# Side-chain swaps in a minibinder for a Streptomyces hemerythrin domain

Target, a hemerythrin domain-containing protein from Streptomyces: MTDRGGYLIAELTADHRALEELLVRLHVANVPRDRRRSADELTVAVVRHTLAEQHHLHPAVRLYVPDGETVVEREARSRTRTESLLEALEGEPPGGAGFRSLLAGLRRAMTEHVREQEELLFPRVTASLATRQLRRLGERVRQDGARARHTADLSPPPTPLAGTAVSLVDRAHLVLTGRTASRPHPHG

Starting binder, 63 residues: MSLFDIDIEGMSPEEVKELLRKLGAAYKELKEALKVVKDEYDRLVIKFLMYEIEDVMEELEAL

Predicted structure:
Amino acid sequence: MTDRGGYLIAELTADHRALEELLVRLHVANVPRDRRRSADELTVAVVRHTLAEQHHLHPAVRLYVPDGETVVEREARSRTRTESLLEALEGEPPGGAGFRSLLAGLRRAMTEHVREQEELLFPRVTASLATRQLRRLGERVRQDGARARHTADLSPPPTPLAGTAVSLVDRAHLVLTGRTASRPHPHG
Amino acid sequence: MSLFDIDIEGMSPEEVKELLRKLGAAYKELKEALKVVKDEYDRLVIKFLMYEIEDVMEELEAL
């Protein structure tokens, strides 16, 4: 018997565990090159995960979860905060106190996102969608992930291109979707 | 309305054909909407509905 509420949810939860492992690896990295590499791996993994949410979770929430539009707006703000912190990490020397401060903020943002989804949103998604919807969406998440891994040479460049203002976040979006990111950027 | 609320196993062959025609027409309308709709979240909902239509059509064609 398949997991009745967990196909989509199980795939997204597994992504959360993988992201948390990458955060631990980044947190314990002692050498600046290892910190940069771990941060870049985390950035790509976050973009891959948030694309899966945008494509397969958020439309279902908007269509089927009560008050789903408000939920998706909150999710979009969480995404914007997380990606802004990742972009700031990209621009910060990895050996300094500024990098550690941004990492602490990133860990808090990601921990809050994970808890809000797993404790509050995912139970509502399970209650609001049919089991075969959850299964089909889970299959689509797996298929998207398999295509990304199958093109293993799609790693973003280790250094963003100066002058073009193309961040690793934006680069990862382009590689994974064929399009640049369509998210709001926080600009004062 | 969720397309997964439809009980397709109780349908006659004539009802299946008519539903396939309606789903195909709806799919084409959604595809045309993608040409003009610019908001990214709205576009993702349209694509999601197109996937749901594909899923139901695959089930109907397996009958």

The target's site is mostly helical. A largely nonpolar patch formed by Pro59, Ala60, Leu63, Tyr64 and Leu137 is bordered by Arg62, Arg132, Arg136 and Arg140. The binder meets it with its second helix and its N-terminal loop. All complexes here are computer models, and every binding outcome is predicted from them, not measured.

Each design swaps binder residues in the baseline, the best design so far. Swaps carry forward only when a design becomes the new baseline.

## Design 1

In the binder, Leu44 rests on target Gln54 and His55, Leu49 on target Leu63, and Asp55 forms salt bridges with target Arg136 and Arg140. Does swapping Leu44 to Tyr, Leu49 to Ile and Asp55 to Ile reduce affinity?

Result: Yes, predicted affinity falls, and no reliable pose emerges. Isoleucine cannot form salt bridges, a plausible cost, but the three effects cannot be separated.

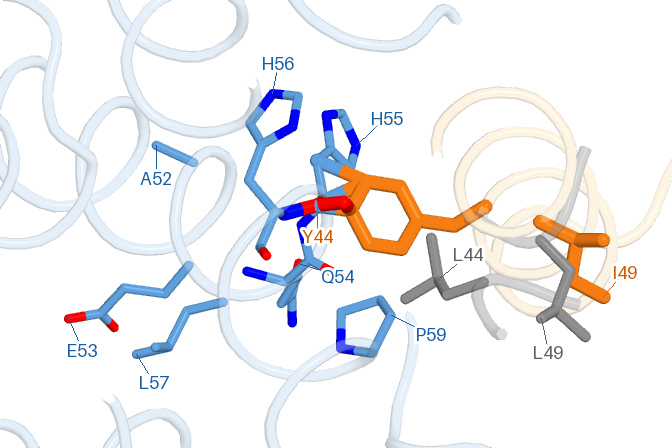
Leu44 to Tyr and Leu49 to Ile near target Gln54, His55 and Pro59, with old side chains gray, new ones orange and target residues blue. Here and below, any dashes link polar atoms that lie close in one sampled model; only those that persist from model to model count as bonds in the text.

## Design 2

Binder Phe48 packs against target Pro59, Ala60, Leu63 and Leu137. What happens to binding with Phe48 to Ser?

Result: Binding is predicted to deteriorate, and the model cannot place the binder confidently. Small, polar serine probably leaves bare the nonpolar patch that the ring covers.

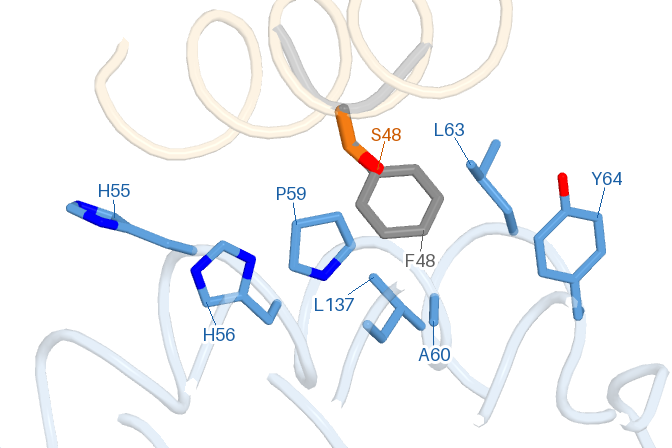
Phe48 to Ser, overlaid on the baseline pose, near target Pro59, Ala60, Leu63 and Leu137.

## Design 3

Binder Asp42 forms a salt bridge with target Arg62. Which direction does affinity move with Asp42 to Asn?

Result: Predicted affinity stays about level, and the baseline stands. Asn42 only grazes Arg62, and binder Tyr41 loses its backbone hydrogen bond to that arginine. The salt bridge seems to add little, as is common for pairs exposed to water.

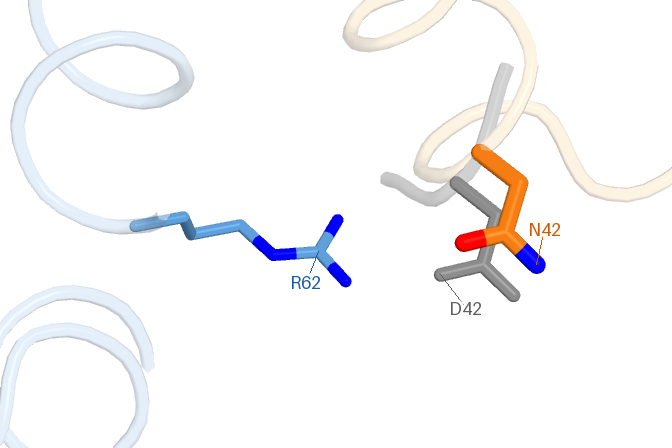
Asp42 to Asn beside target Arg62.

## Design 4

Binder Tyr51 lies against target Arg140. Relative to the baseline, would Tyr51 to Asn raise or lower binding?

Result: Raise it, by prediction, so this becomes the baseline. Asn51 keeps the packing and adds two hydrogen bonds with Arg140, one involving backbone. Arginine is a good hydrogen-bond donor, and a compact amide probably offers it a better-placed partner than tyrosine does.

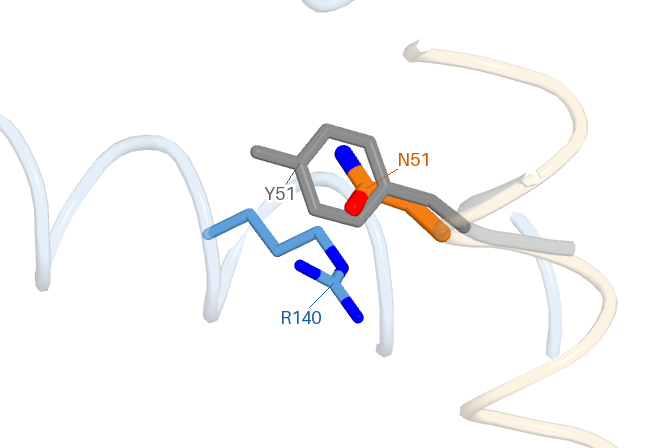
Tyr51 to Asn beside target Arg140.

## Design 5

Binder Leu3 brushes target Arg132. Binder Phe4 makes a backbone hydrogen bond with Arg132 and packs against target Arg132, Gln133 and Arg136, while binder Asp55 engages target Arg136 and Arg140. Does swapping Leu3 to Tyr, Phe4 to Leu and Asp55 to Leu reduce affinity?

Result: Yes, predicted affinity drops sharply, with no dependable pose. Losing the ring, the charge or both could be responsible.

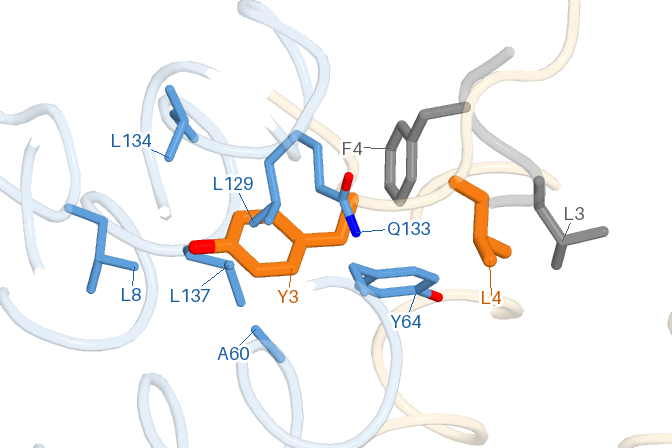
Leu3 to Tyr and Phe4 to Leu, overlaid on the baseline pose, near target Tyr64, Leu129 and Gln133.

## Design 6

Binder Leu44 sits against target Gln54 and His55. What happens to binding with Leu44 to Phe?

Result: Predicted binding deteriorates greatly, and the pose becomes uncertain. Both side chains are hydrophobic, so shape probably matters here: a rigid ring may not fit where leucine does.

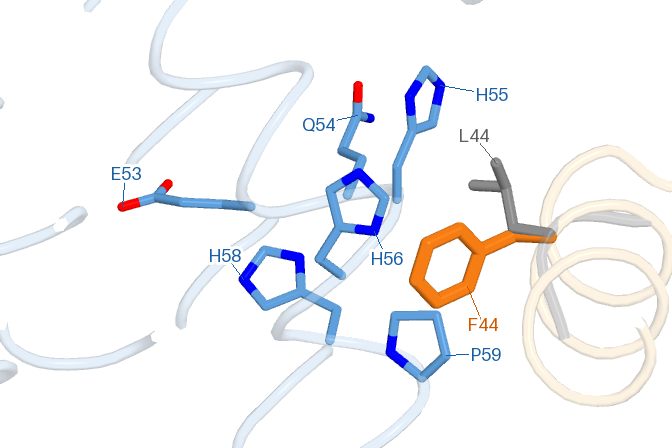
Leu44 to Phe, overlaid on the baseline pose, near target Gln54 and His55.

## Design 7

Binder Phe48 covers the nonpolar patch and target His56, binder Leu49 touches target Leu63, and binder Glu59 pairs with target Arg132 and Arg136. Which direction does affinity move with Phe48 to Tyr, Leu49 to Ile and Glu59 to Ile?

Result: Steeply downward in the prediction, with no trustworthy pose. Burying a hydroxyl or removing two salt bridges could each be costly, but neither is tested alone.

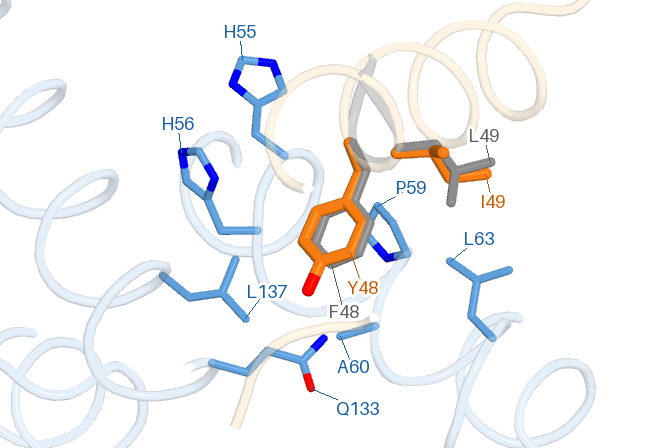
Phe48 to Tyr and Leu49 to Ile, overlaid on the baseline pose, near target Pro59, Leu63 and Leu137.

## Design 8

Binder Tyr41 makes a backbone hydrogen bond with target Arg62. Relative to the baseline, would Tyr41 to Lys raise or lower binding?

Result: It is predicted to raise binding greatly, giving a new baseline. Lys41 makes the same hydrogen bond, so the contacts do not explain the gain. The positive charge may suit nearby target Glu69, though no salt bridge appears.

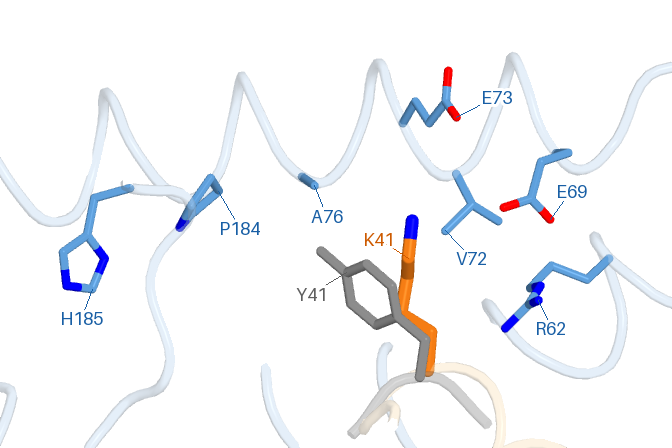
Tyr41 to Lys near target Arg62, Glu69 and Glu73.

## Design 9

Binder Asp55 forms salt bridges with target Arg136 and Arg140, and meets Arg136 through packing and a backbone hydrogen bond too. Does Asp55 to Trp reduce affinity?

Result: Yes, the predicted loss is large. Trp55 keeps only the packing. Binder Asn51 also loses its packing and backbone hydrogen bond with Arg140, and binder Glu54 its salt bridge there. The small acid probably holds that arginine in position for its neighbors.

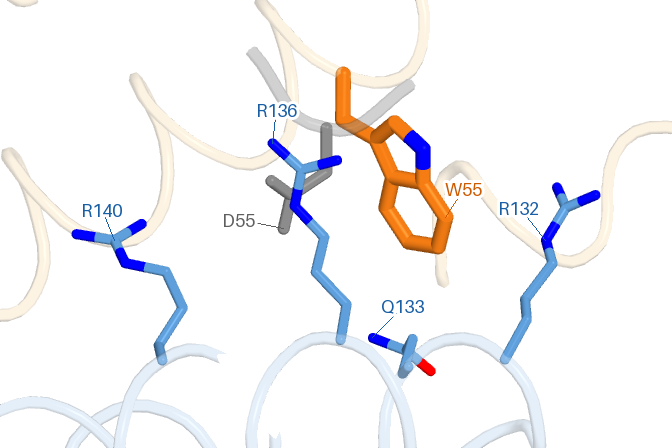
Asp55 to Trp near target Arg136 and Arg140.

## Design 10

Binder Leu44 contacts target Gln54, binder Leu49 contacts target Leu63, and binder Glu52 hydrogen-bonds with target Tyr64 and Gln133. What happens to binding with Leu44 to Gly, Leu49 to Arg and Glu52 to Tyr?

Result: Predicted binding becomes much worse, and no pose is convincing. Glycine tends to destabilize helices and tyrosine is unlikely to reproduce glutamate's hydrogen bonds, but no one swap can be blamed.

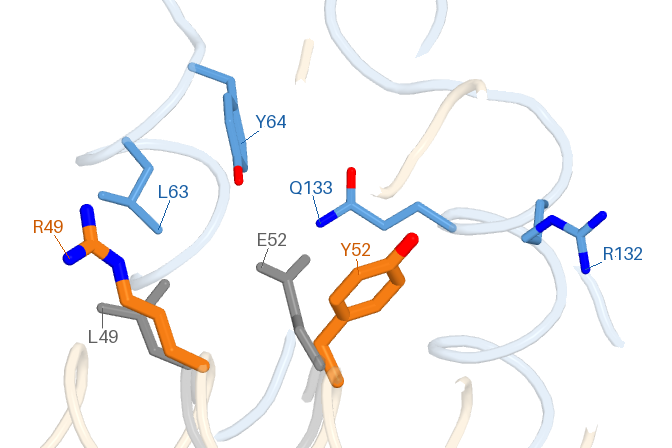
Glu52 to Tyr and Leu49 to Arg near target Leu63, Tyr64 and Gln133.

## Design 11

Binder Leu49 touches target Leu63. Binder Glu54 pairs with target Arg140, and binder Glu59 with target Arg132 and Arg136. Which direction does affinity move with Leu49 to Ile, Glu54 to Gln and Glu59 to Arg?

Result: Far downward, as modelled. Ile49 still touches Leu63, but the binder's Gln54 finds no steady partner and its Arg59 presses against the like-charged Arg132. Binder Phe4 and Asn51 lose backbone hydrogen bonds, and binder Phe48 leaves target His56. Trading attraction for repulsion is a likely cause, though not isolated.

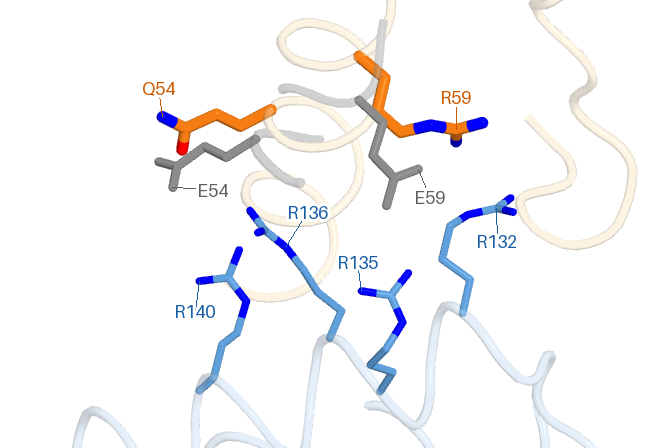
Glu59 to Arg and Glu54 to Gln near target Arg132, Arg136 and Arg140.

## Design 12

Binder Asp55 bridges target Arg136 and Arg140. Relative to the baseline, would Asp55 to Tyr raise or lower binding?

Result: Lower it, by prediction. Tyr55 merely packs against Arg136, while binder Asn51 loses both hydrogen bonds to Arg140 and binder Glu54 loses its salt bridge. As with tryptophan, a ring seems a poor substitute for the charge.

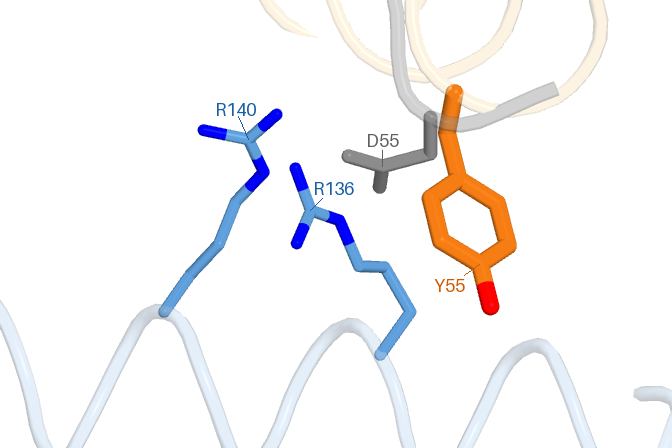
Asp55 to Tyr near target Arg136 and Arg140.

## Design 13

Binder Phe4 lies against target Arg132, Gln133 and Arg136, binder Leu44 against target Gln54, and binder Glu52 bonds with target Tyr64 and Gln133. Does swapping Phe4 to Tyr, Leu44 to Ile and Glu52 to Trp reduce affinity?

Result: Yes, predicted affinity falls a long way, and the binder's placement is unresolved. Bulky tryptophan cannot accept hydrogen bonds as glutamate does, but the two milder swaps may contribute too.

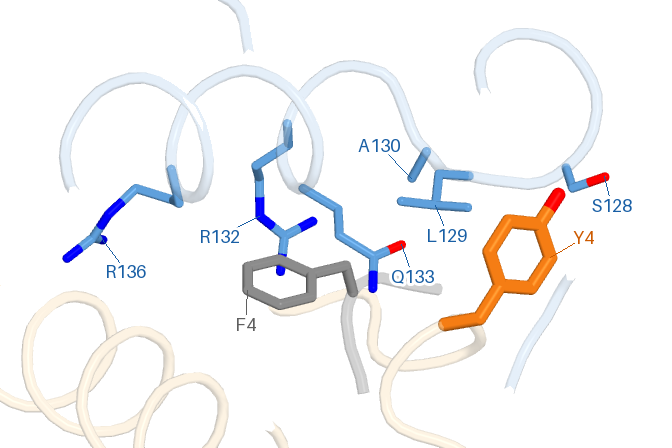
Phe4 to Tyr, overlaid on the baseline pose, near target Arg132, Gln133 and Arg136.

## Design 14

Binder Phe4 packs around target Arg132, binder Phe48 covers the nonpolar patch, and binder Glu59 pairs with target Arg132 and Arg136. What happens to binding with Phe4 to Thr, Phe48 to Asp and Glu59 to Asp?

Result: Binding is predicted to deteriorate severely, with no credible pose. Burying a charge on the nonpolar patch is a likely cost, consistent with design 2, although the swaps act together.

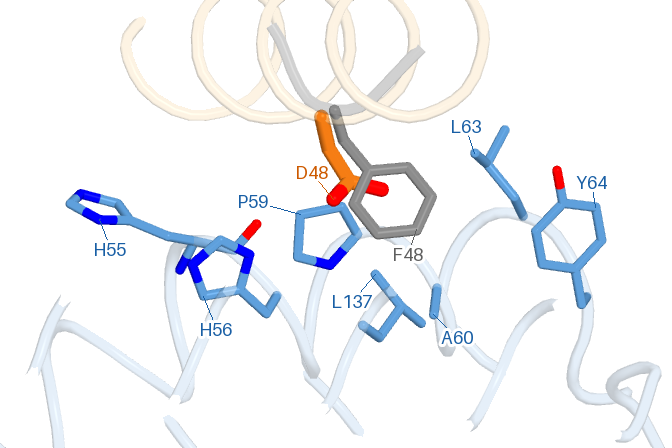
Phe48 to Asp, overlaid on the baseline pose, near target Pro59, Ala60, Leu63 and Leu137.

## Design 15

Binder Glu52 hydrogen-bonds with target Tyr64 and Gln133 and packs against Tyr64. Which direction does affinity move with Glu52 to Asp?

Result: Downward, in the model. Asp52 keeps the bond to Gln133 and gains a salt bridge with target Arg140, but loses Tyr64. Arg140 in turn loses its salt bridge with binder Glu54, plus packing and a hydrogen bond with binder Asn51. The shorter acid apparently cannot reach Tyr64 and competes with its own neighbors instead.

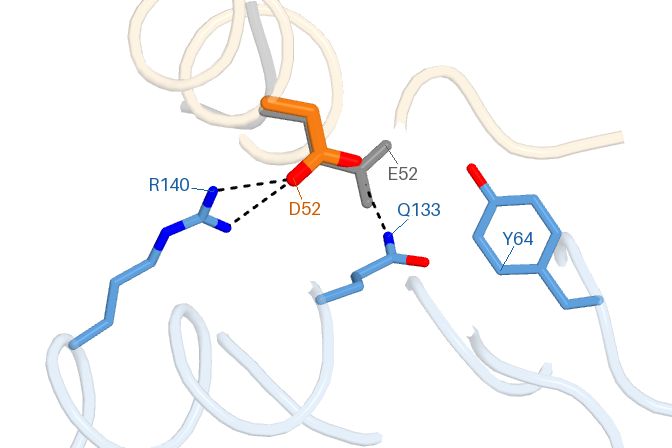
Glu52 to Asp near target Tyr64, Gln133 and Arg140.

## Design 16

Binder Ser2 touches target Tyr64, binder Asp42 pairs with target Arg62, and binder Asn51 hydrogen-bonds with target Arg140. Relative to the baseline, would Ser2 to Thr, Asp42 to Trp and Asn51 to Tyr raise or lower binding?

Result: They are predicted to lower it greatly. Thr2 still touches Tyr64, and Trp42 has no steady partner. Tyr51 packs against target His56 and Arg140 but keeps only the backbone hydrogen bond. Binder Phe48 gains contact with Tyr64, while binder Lys41 and Val45 lose Arg62, and Val45 also leaves target Pro59. Reversing design 4 probably accounts for part of the decline.

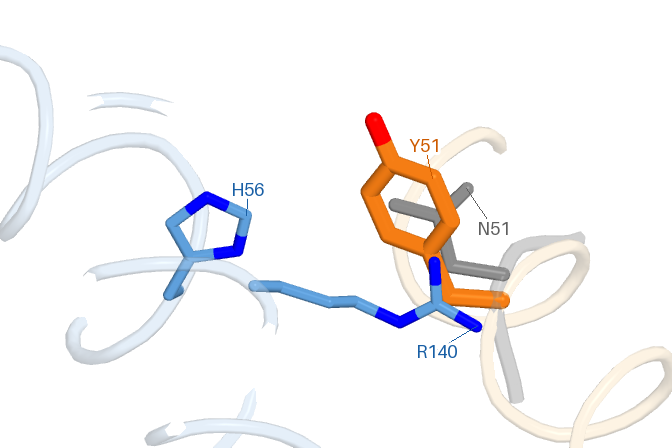
Asn51 to Tyr near target His56 and Arg140.

## Design 17

Binder Gly24, in the first helix, has no steady target contact. Binder Val45 packs against target Pro59, Arg62 and Leu63, and binder Leu49 against Leu63. Does swapping Gly24 to Lys, Val45 to Ile and Leu49 to Lys reduce affinity?

Result: No, predicted affinity rises, and this becomes the baseline. All three positions keep their contact patterns, which therefore do not explain the gain. Ile45 may fill its space better, Lys24 may steady its helix, and Lys49 can pack with its carbon chain while its charge stays in water. None can be credited alone.

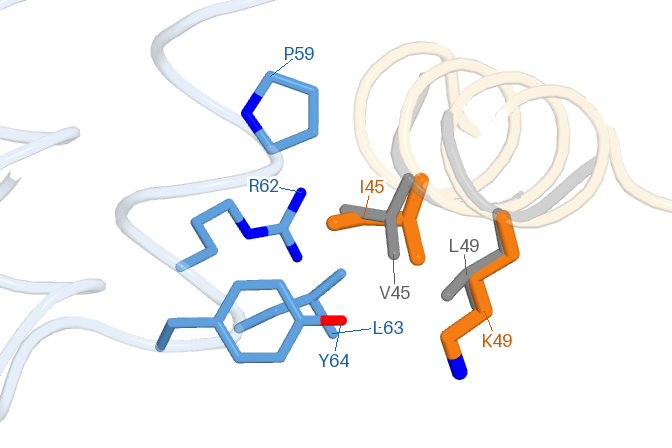
Val45 to Ile and Leu49 to Lys near target Pro59, Arg62 and Leu63.

## Design 18

Binder Ser2 touches target Tyr64 and hydrogen-bonds with target Gln133. Binder Lys41 packs against target Arg62 and makes a backbone hydrogen bond with it, while binder Asp42 only skims it. What happens to binding with Ser2 to Gly, Lys41 to Tyr and Asp42 to Glu?

Result: Predicted binding deteriorates sharply. Gly2 and Glu42 hold no steady contacts, Tyr41 only brushes target Arg62 and Pro184, and binder Ile45 loses target Leu63. Undoing design 8 probably contributes.

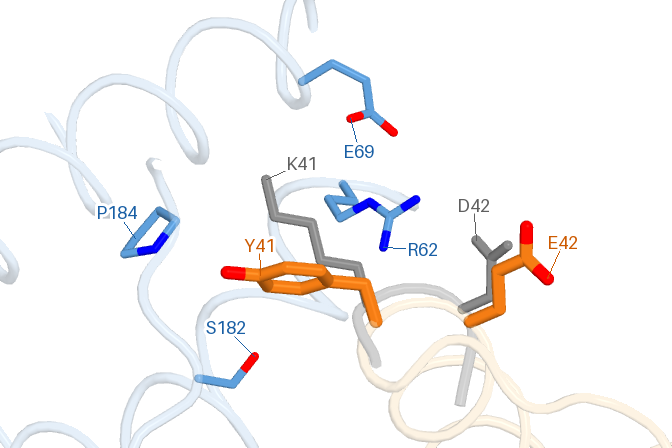
Lys41 to Tyr and Asp42 to Glu near target Arg62, Glu69 and Pro184.

## The best design

Design 17 is the best overall, with a confidently modelled interface and much stronger predicted binding than the start. It carries Gly24 to Lys, Tyr41 to Lys, Val45 to Ile, Leu49 to Lys and Tyr51 to Asn.

Final binder: MSLFDIDIEGMSPEEVKELLRKLKAAYKELKEALKVVKDEKDRLIIKFKMNEIEDVMEELEAL

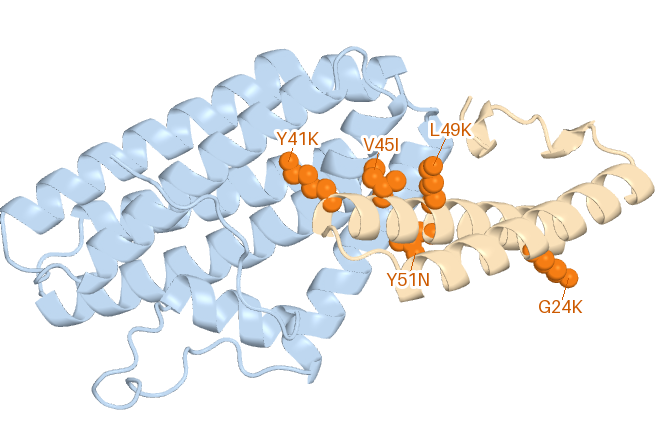
The final complex, with the target pale blue, the binder pale orange and side chains that differ from the start as orange spheres.

## What this target wants

The predictions favor a hydrophobic center with a polar, largely acidic flank. Binder Phe48 covers target Pro59, Ala60, Leu63 and Leu137, with binder Ile45 and Lys49 packing alongside. Binder Glu52 has the length to reach both target Tyr64 and Gln133. Binder Asp55, supported by Glu54, Glu58 and Glu59, meets target Arg132, Arg136 and Arg140, and binder Asn51 adds hydrogen bonds to Arg140.

At the edges, the models prefer lysine to tyrosine at binder position 41 and tolerate asparagine at 42. They favor keeping binder Leu44, although it has no steady contact in the final model. Binder Ser2 and Phe4 hold the loop against target Gln133 and its surroundings, but neither is tested alone.

The predictions argue against a small polar residue at binder position 48, a shorter acid at 52, and aromatic rings at 41, 44, 51 or 55. Less directly, they also disfavor a positive charge facing the arginine cluster.